Engineer: The binder covers a face of strands and loops, mixing aromatic and acidic side chains, on a DUF4178 domain-containing protein from Alteromonadales.

The target: MEELEINGVVPELSGRELKQLIVQEFWYEGVCEEEANVVYLNVGNTWYRLYFDCGIVFWRHDITDFENEHIIKFDETSYKFRDLGNELNIAGSQIISCETEAIENGSKVTFSLNGRSGIVFKCIGDDTSWET

The starting antibody Fv: VH: QVQLQQSDAELVKPGASVKISCKASGYKFKKNEMHWVKQKPEQGLEWIGYIDLVLGFTKYNEKFKGKATLTADKSSSTAYMQLNSLTSEDSAVYFCKMFILNYWGQGTTLTVSS VL: DIVMTQSQKFMSTSLGNRVSVTCKASQNIGNQLAWFQQKPGQSPKTLIYSAKYRQSGVPDRFTGSGSGTDFTLTINNVQSEDLAEYFCQQTYNYPFTFGGGTKLEIK

The predicted pose of the binder on its target:
Amino acid sequence: MEELEINGVVPELSGRELKQLIVQEFWYEGVCEEEANVVYLNVGNTWYRLYFDCGIVFWRHDITDFENEHIIKFDETSYKFRDLGNELNIAGSQIISCETEAIENGSKVTFSLNGRSGIVFKCIGDDTSWET
Amino acid sequence: QVQLQQSDAELVKPGASVKISCKASGYKFKKNEMHWVKQKPEQGLEWIGYIDLVLGFTKYNEKFKGKATLTADKSSSTAYMQLNSLTSEDSAVYFCKMFILNYWGQGTTLTVSS
Amino acid sequence: DIVMTQSQKFMSTSLGNRVSVTCKASQNIGNQLAWFQQKPGQSPKTLIYSAKYRQSGVPDRFTGSGSGTDFTLTINNVQSEDLAEYFCQQTYNYPFTFGGGTKLEIK
Repeated sequence: MEELEINGVVPELSGRELKQLIVQEFWYEGVCEEEANVVYLNVGNTWYRLYFDCGIVFWRHDITDFENEHIIKFDETSYKFRDLGNELNIAGSQIISCETEAIENGSKVTFSLNGRSGIVFKCIGDDTSWET
Repeated sequence: QVQLQQSDAELVKPGASVKISCKASGYKFKKNEMHWVKQKPEQGLEWIGYIDLVLGFTKYNEKFKGKATLTADKSSSTAYMQLNSLTSEDSAVYFCKMFILNYWGQGTTLTVSS
Repeated sequence: DIVMTQSQKFMSTSLGNRVSVTCKASQNIGNQLAWFQQKPGQSPKTLIYSAKYRQSGVPDRFTGSGSGTDFTLTINNVQSEDLAEYFCQQTYNYPFTFGGGTKLEIK
């Protein structure tokens, strides 16, 4: 079993409302290379960043304002933001648990939601994705 | 291989402002934070803050709020730190670093002298 | 702020010996601690992350241990190139504070 590595203060989310869930996709040369490059979640009027890098799961609390999604384009890359909370009809759901686990060649973060399908964010190698 | 190249040493007068740059080259940045660190010979290392290179979210050490302003230019993979209202206490070597990839810039020496 | 204390400001040792540099956090930080080496005139270099993992390219004579509040960097078989200052940094919560440093001299 691979060891789980976390950086930052893991927020206590159980029992709280998931108000918004937004993912940042990373696109390179017209191809989506990371479906869950960064995950942004609003819980109790507080925004958190969740992302995977170099085998580490990062939690950050550094957002003061978060506006509507934008497509950000660079010469070699682009970023796309998706409101998954709205797309999957899970915004407003109560979080039962948020579990972080090591998996083969990566890690995953599982949100279990009251009365709804949960969502899993994972990183395998350098690839990030999500699934319900 | 990522390389962090900082702007040259600065000699400035009290009360002035300075803007130090840190250009990343090599592997393309996806989501990395650029951190800034101050080093004075007698006081060691102090964490100034970081900037998210994509959306520009910043986090500052409270000691440096109002003193330091972090910005980034995504198209050139360059981070900037502006230091305002300089005094002799701001004389130090300033480093940029990437948190995960263990890359440190070469340092920028700032000397504030009347 | 989380205070990181390196109680030994200076240490002196001989080639081939084992030396331990300690770092104490003012509160539980789990394993979210890094160790850096800074040789004279150079930028710092990360040796250890997450308390015990060596960064790529770091010799295996450097080992990190500890969790919670008490952390140790151990240098086995000390070499002349290990003449440096060693800093710890907690990466648990803002601001990400450093220890005061430990200067290692090789006699």

Analyst: Every structure and shift in binding here is computed, and none is checked by measurement. HC and LC mark the binder's heavy and light chains, each numbered sequentially; unprefixed residues are the target's.

Engineer: The first step is HC lysine 28 to arginine and HC lysine 31 to threonine. What happens?

Analyst: HC Lys28 has no lasting partner; HC Lys31 meets Glu34, Asp53 and the Phe52 backbone. The pair is predicted to be harmless, and the start remains the parent sequence. HC Arg28 forms a salt bridge with Glu33, perhaps compensating for HC Thr31, which only grazes Asp53.

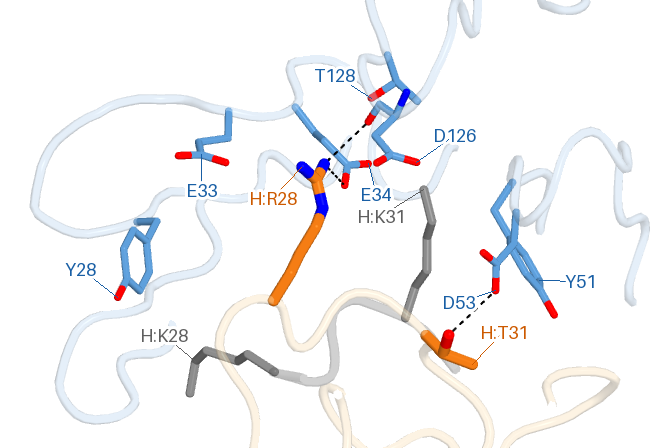
HC lysine 28 to arginine and HC lysine 31 to threonine near Glu33, Glu34 and Asp53, with old side chains gray, new ones orange and target residues blue. Dashes in these pictures mark polar contacts in a single prediction; the text counts only contacts that most of the models share.

Engineer: And LC glutamine 32 to asparagine with LC tyrosine 53 to arginine?

Analyst: The glutamine touches Asn7 and Gly8; the tyrosine hydrogen-bonds to Glu3 and Glu5. This is expected to be a much stronger binder and becomes the parent sequence. LC Asn32 keeps the same contacts, while LC Arg53 makes a salt bridge with Glu5. Charge pairing may help, though neither edit is isolated.

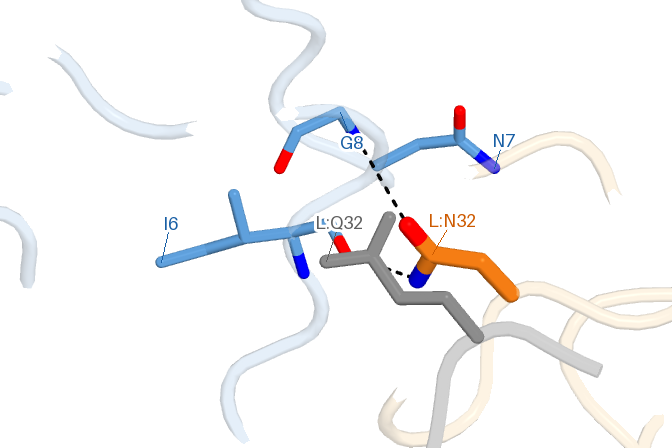
LC glutamine 32 to asparagine beside Ile6, Asn7 and Gly8.

Engineer: What about HC asparagine 32 to glycine and LC tyrosine 49 to phenylalanine?

Analyst: The asparagine brushes Gln24, Asn37 and Tyr79; the tyrosine rests on Cys54 and Ile56. The step scores about level and is dropped. The glycine has no lasting contact and the phenylalanine retains Ile56, so apparently little of value is removed.

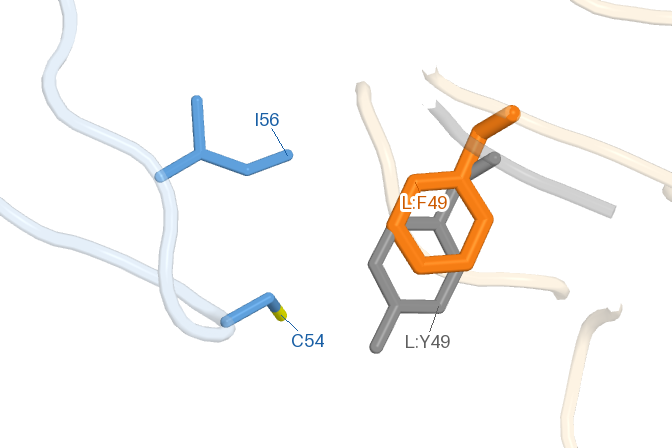
LC tyrosine 49 to phenylalanine beside Cys54 and Ile56.

Engineer: HC phenylalanine 29 to valine, with LC phenylalanine 96 to aspartate?

Analyst: HC Phe29 hydrogen-bonds through its backbone to Tyr79, and LC Phe96 grazes Arg60. The calculation disfavors the pair. The valine preserves that bond, but the aspartate finds no steady target partner, so an unpaired charge may be the cost.

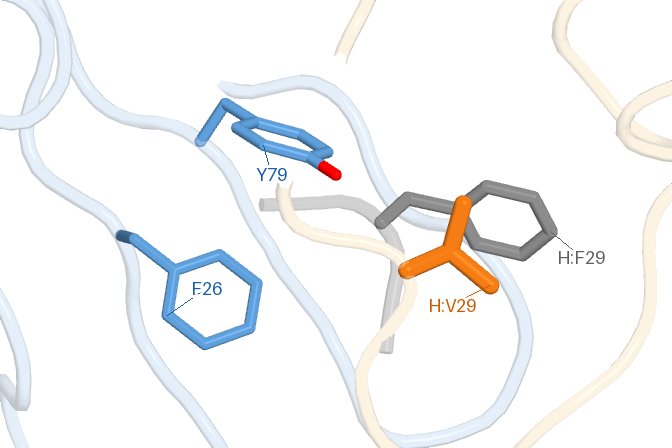
HC phenylalanine 29 to valine near Phe26 and Tyr79.

Engineer: How do HC phenylalanine 29 to isoleucine and HC asparagine 32 to leucine fare?

Analyst: Beforehand, the phenylalanine has its backbone bond to Tyr79 and the asparagine its glancing contacts. The step is predicted to be helpful, and both edits carry forward. The bond survives, and HC Leu32 lies against Phe74 and Tyr79, plausibly burying their nonpolar surface.

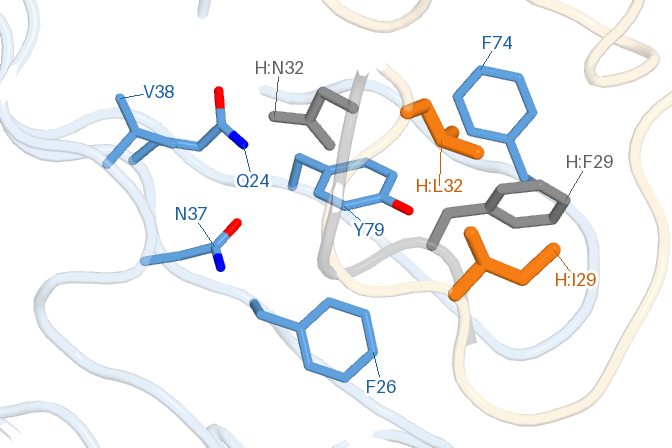
HC phenylalanine 29 to isoleucine and HC asparagine 32 to leucine near Phe74 and Tyr79.

Engineer: Take HC leucine 32 to asparagine, HC leucine 55 to isoleucine, LC arginine 53 to tyrosine and LC asparagine 93 to aspartate.

Analyst: HC Leu32 covers Phe74 and Tyr79, and HC Leu55 covers Tyr40, Phe66, Glu69 and Phe81. LC Arg53 pairs with Glu5; LC Asn93 touches Val9. Predicted binding hardly moves, so the parent sequence stays. The isoleucine keeps Tyr40 and Phe81, and the aspartate keeps Val9. HC Asn32 and LC Tyr53 hydrogen-bond to Tyr79 and Glu5 respectively, perhaps compensating. Neither HC Leu32 nor LC Arg53 looks indispensable.

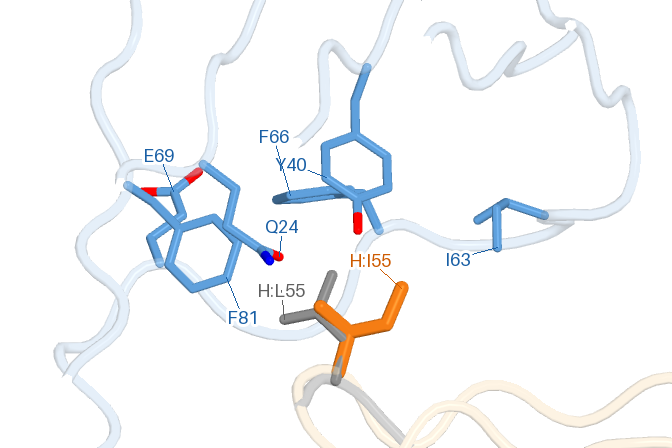
HC leucine 55 to isoleucine among Tyr40, Phe66 and Phe81.

Engineer: And HC leucine 32 to asparagine with HC valine 54 to asparagine?

Analyst: Both touch Tyr79; the leucine also meets Phe74, the valine Ile72 and Phe81. This is expected to be a weaker binder. HC Asn32 hydrogen-bonds to Tyr79, while HC Asn54 bonds to Gln24 but loses Ile72 and Phe81. Since the previous step tolerates HC Asn32, the valine's lost packing is the likelier cause.

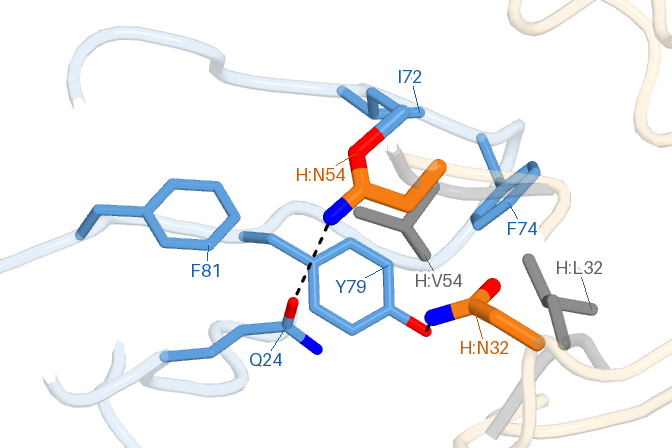
HC valine 54 to asparagine and HC leucine 32 to asparagine near Gln24, Tyr79 and Phe81.

Engineer: What of HC lysine 28 to phenylalanine and HC lysine 31 to arginine?

Analyst: HC Lys28 now contacts Tyr28 and Glu33; HC Lys31 meets Tyr51 and the Phe52 backbone. The calculation shows no real preference, and neither is kept. The phenylalanine lies on Phe26 and Tyr28, and the arginine adds salt bridges to Glu34 and Asp53. These richer contacts don't explain the tie.

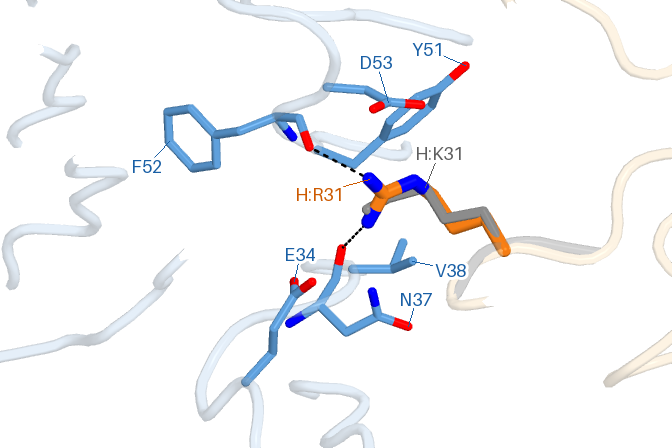
HC lysine 31 to arginine near Glu34, Tyr51 and Asp53.

Engineer: Next come HC leucine 55 to threonine, HC isoleucine 100 to proline, HC leucine 101 to aspartate and HC asparagine 102 to histidine.

Analyst: HC Leu55 covers the patch around Phe81, HC Ile100 skims Phe58, and the others lack lasting contacts. The design scores above the parent sequence and replaces it. HC Pro100 nestles against Tyr51, Asp53 and Phe58. That may outweigh the threonine retaining only Phe81 and the aspartate approaching like-charged Asp53. The histidine has no steady partner.

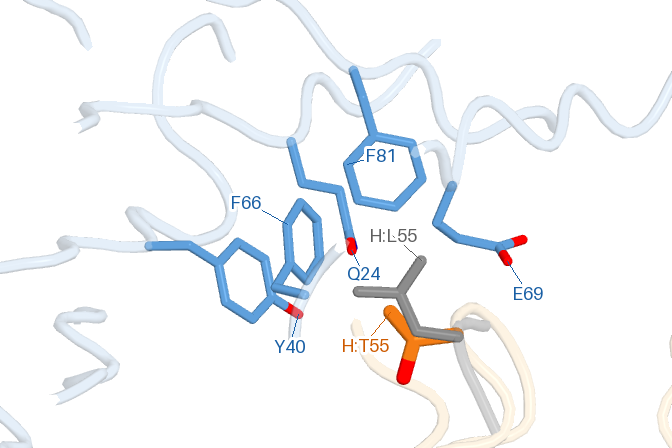
HC leucine 55 to threonine near Tyr40, Phe66 and Phe81.

Engineer: How about HC isoleucine 29 to methionine, HC threonine 55 to glutamate, HC phenylalanine 99 to valine and LC serine 50 to arginine?

Analyst: The isoleucine bonds to Tyr79, the threonine touches Phe81, the phenylalanine covers Phe58 and Arg60, and the serine brushes Glu5 and Ile56. The step is predicted to be very harmful. The methionine and glutamate keep those contacts and LC Arg50 reaches Cys54 and Ile56, but HC Val99 disengages, and HC Pro100 loses Tyr51 and Phe58. Losing that packing probably dominates.

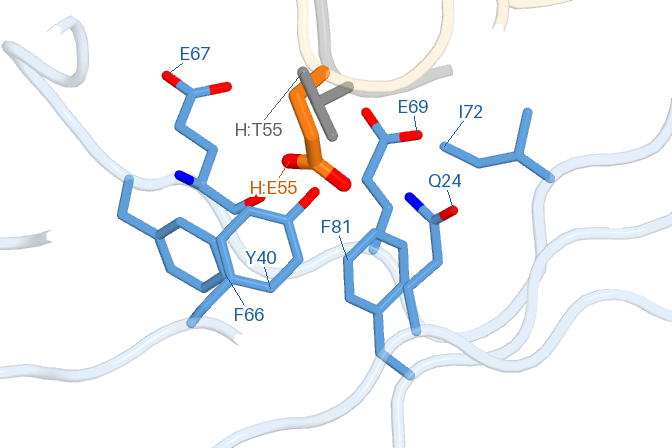
HC threonine 55 to glutamate near Glu67, Glu69 and Phe81.

Engineer: And HC glutamate 33 to leucine, HC phenylalanine 57 to aspartate, LC tyrosine 92 to leucine and LC tyrosine 94 to phenylalanine?

Analyst: The glutamate pairs with Arg49, and the phenylalanine covers Ile63 and Phe66. LC Tyr92 meets Gly8 and Val9; LC Tyr94 meets Arg60 and Asp62. The set is disfavored by the calculation. Both leucines pack, and HC Asp57 takes over the Arg49 salt bridge but loses Phe66. Hydrogen bonds to Asp62 from LC Tyr94 and HC Tyr50 also vanish, which may contribute.

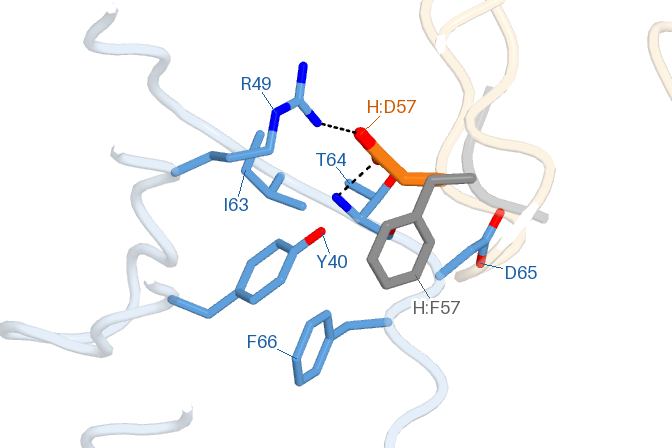
HC phenylalanine 57 to aspartate near Arg49, Ile63 and Thr64.

Engineer: What about HC phenylalanine 57 to arginine, LC arginine 53 to tyrosine, LC tyrosine 92 to phenylalanine and LC tyrosine 94 to asparagine?

Analyst: The aromatics start as just described, and the arginine pairs with Glu5. This scores below the parent sequence. HC Arg57 and LC Phe92 preserve their packing, the former adding a salt bridge to Asp65. However, LC Asn94 only skims Asp62 and the Glu5 salt bridge becomes a hydrogen bond; either could matter.

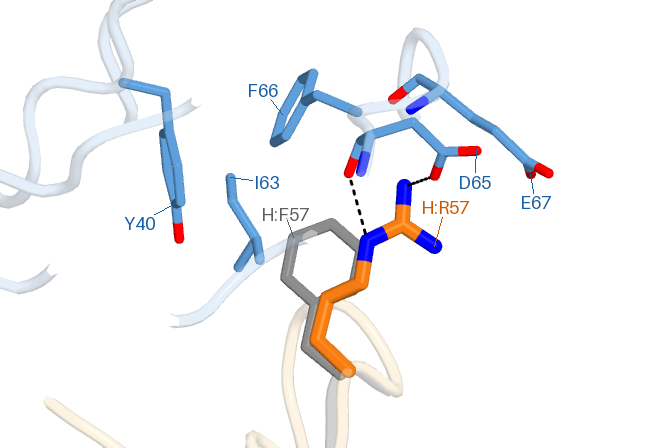
HC phenylalanine 57 to arginine near Ile63, Asp65 and Phe66.

Engineer: HC phenylalanine 57 to leucine, with LC threonine 91 to serine?

Analyst: The ring rests on Ile63 and Phe66; the threonine hydrogen-bonds to Asn7 and, through its backbone, Arg60. The pair is predicted to be harmless but isn't adopted. All those contacts persist, suggesting smaller side chains of similar character suffice.

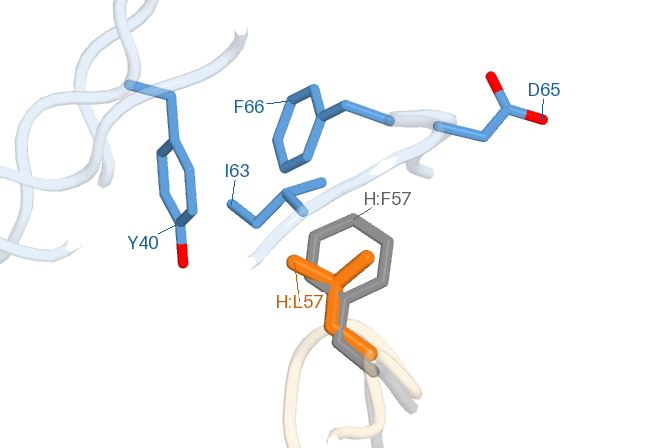
HC phenylalanine 57 to leucine beside Ile63 and Phe66.

Engineer: And HC proline 100 to glutamate with LC arginine 53 to alanine?

Analyst: The proline sits against Tyr51, Asp53 and Phe58, and the arginine holds Glu5. A weaker binder is expected. The glutamate hydrogen-bonds to Tyr51 but loses Phe58 and puts an acid against Asp53, while the alanine releases Glu5. Both edits plausibly cost something.

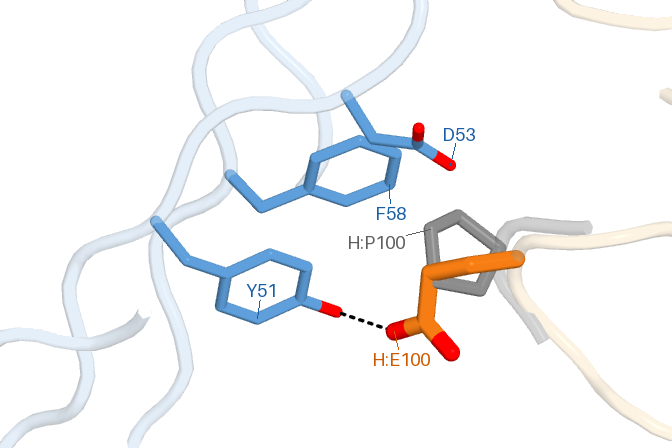
HC proline 100 to glutamate near Tyr51, Asp53 and Phe58.

Engineer: What happens with HC valine 54 to aspartate, HC phenylalanine 57 to tyrosine, LC arginine 53 to tyrosine and LC threonine 91 to tryptophan?

Analyst: The valine touches Tyr79 and Phe81, the phenylalanine Ile63 and Phe66, the arginine Glu5, and the threonine Asn7 and Arg60. The result scores far below the parent sequence. HC Asp54 hydrogen-bonds to Tyr40 and His70 but leaves Tyr79, HC Tyr57 shifts toward Asp62, LC Tyr53 loses Glu5, and LC Trp91 merely grazes Asn7. Charge on an aromatic patch and bulk at a small polar site are likely causes.

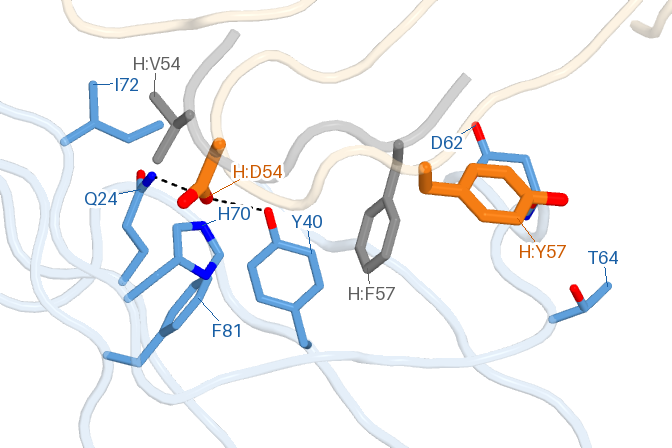
HC valine 54 to aspartate and HC phenylalanine 57 to tyrosine near Tyr40, Asp62 and Phe81.

Engineer: Which design comes out best?

Analyst: The one from the ninth step, which also inherits the second and fifth steps' edits. It is expected to be a much stronger binder than the start, and its interface is modelled confidently.

Its sequence: VH: QVQLQQSDAELVKPGASVKISCKASGYKIKKLEMHWVKQKPEQGLEWIGYIDLVTGFTKYNEKFKGKATLTADKSSSTAYMQLNSLTSEDSAVYFCKMFPDHYWGQGTTLTVSS VL: DIVMTQSQKFMSTSLGNRVSVTCKASQNIGNNLAWFQQKPGQSPKTLIYSAKRRQSGVPDRFTGSGSGTDFTLTINNVQSEDLAEYFCQQTYNYPFTFGGGTKLEIK

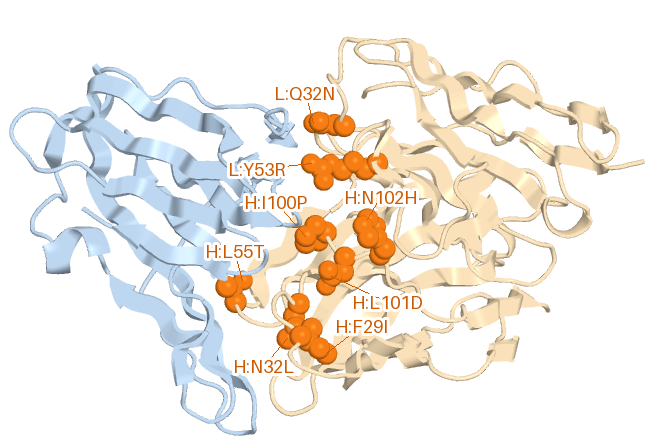
The whole final complex, with the target pale blue, the binder pale orange and side chains that differ from the start as orange spheres.

Engineer: So what does this target want?

Analyst: Grouped edits make single positions uncertain, but the predictions favor nonpolar cover for its aromatics: HC Phe99 and HC Pro100 around Phe58, HC Val54 and HC Leu32 on Tyr79, and phenylalanine or leucine at HC 57. They favor basic side chains at HC 28, HC 30 and LC 53 facing target glutamates, and HC Glu33 opposite Arg49. Small polar residues at LC 32 and LC 91 suit Asn7, and LC Tyr94 suits Arg60 and Asp62. They disfavor designs that make HC 54 polar, shrink HC 99, put an acid at HC 100 or add bulk at LC 91, even when new hydrogen bonds appear.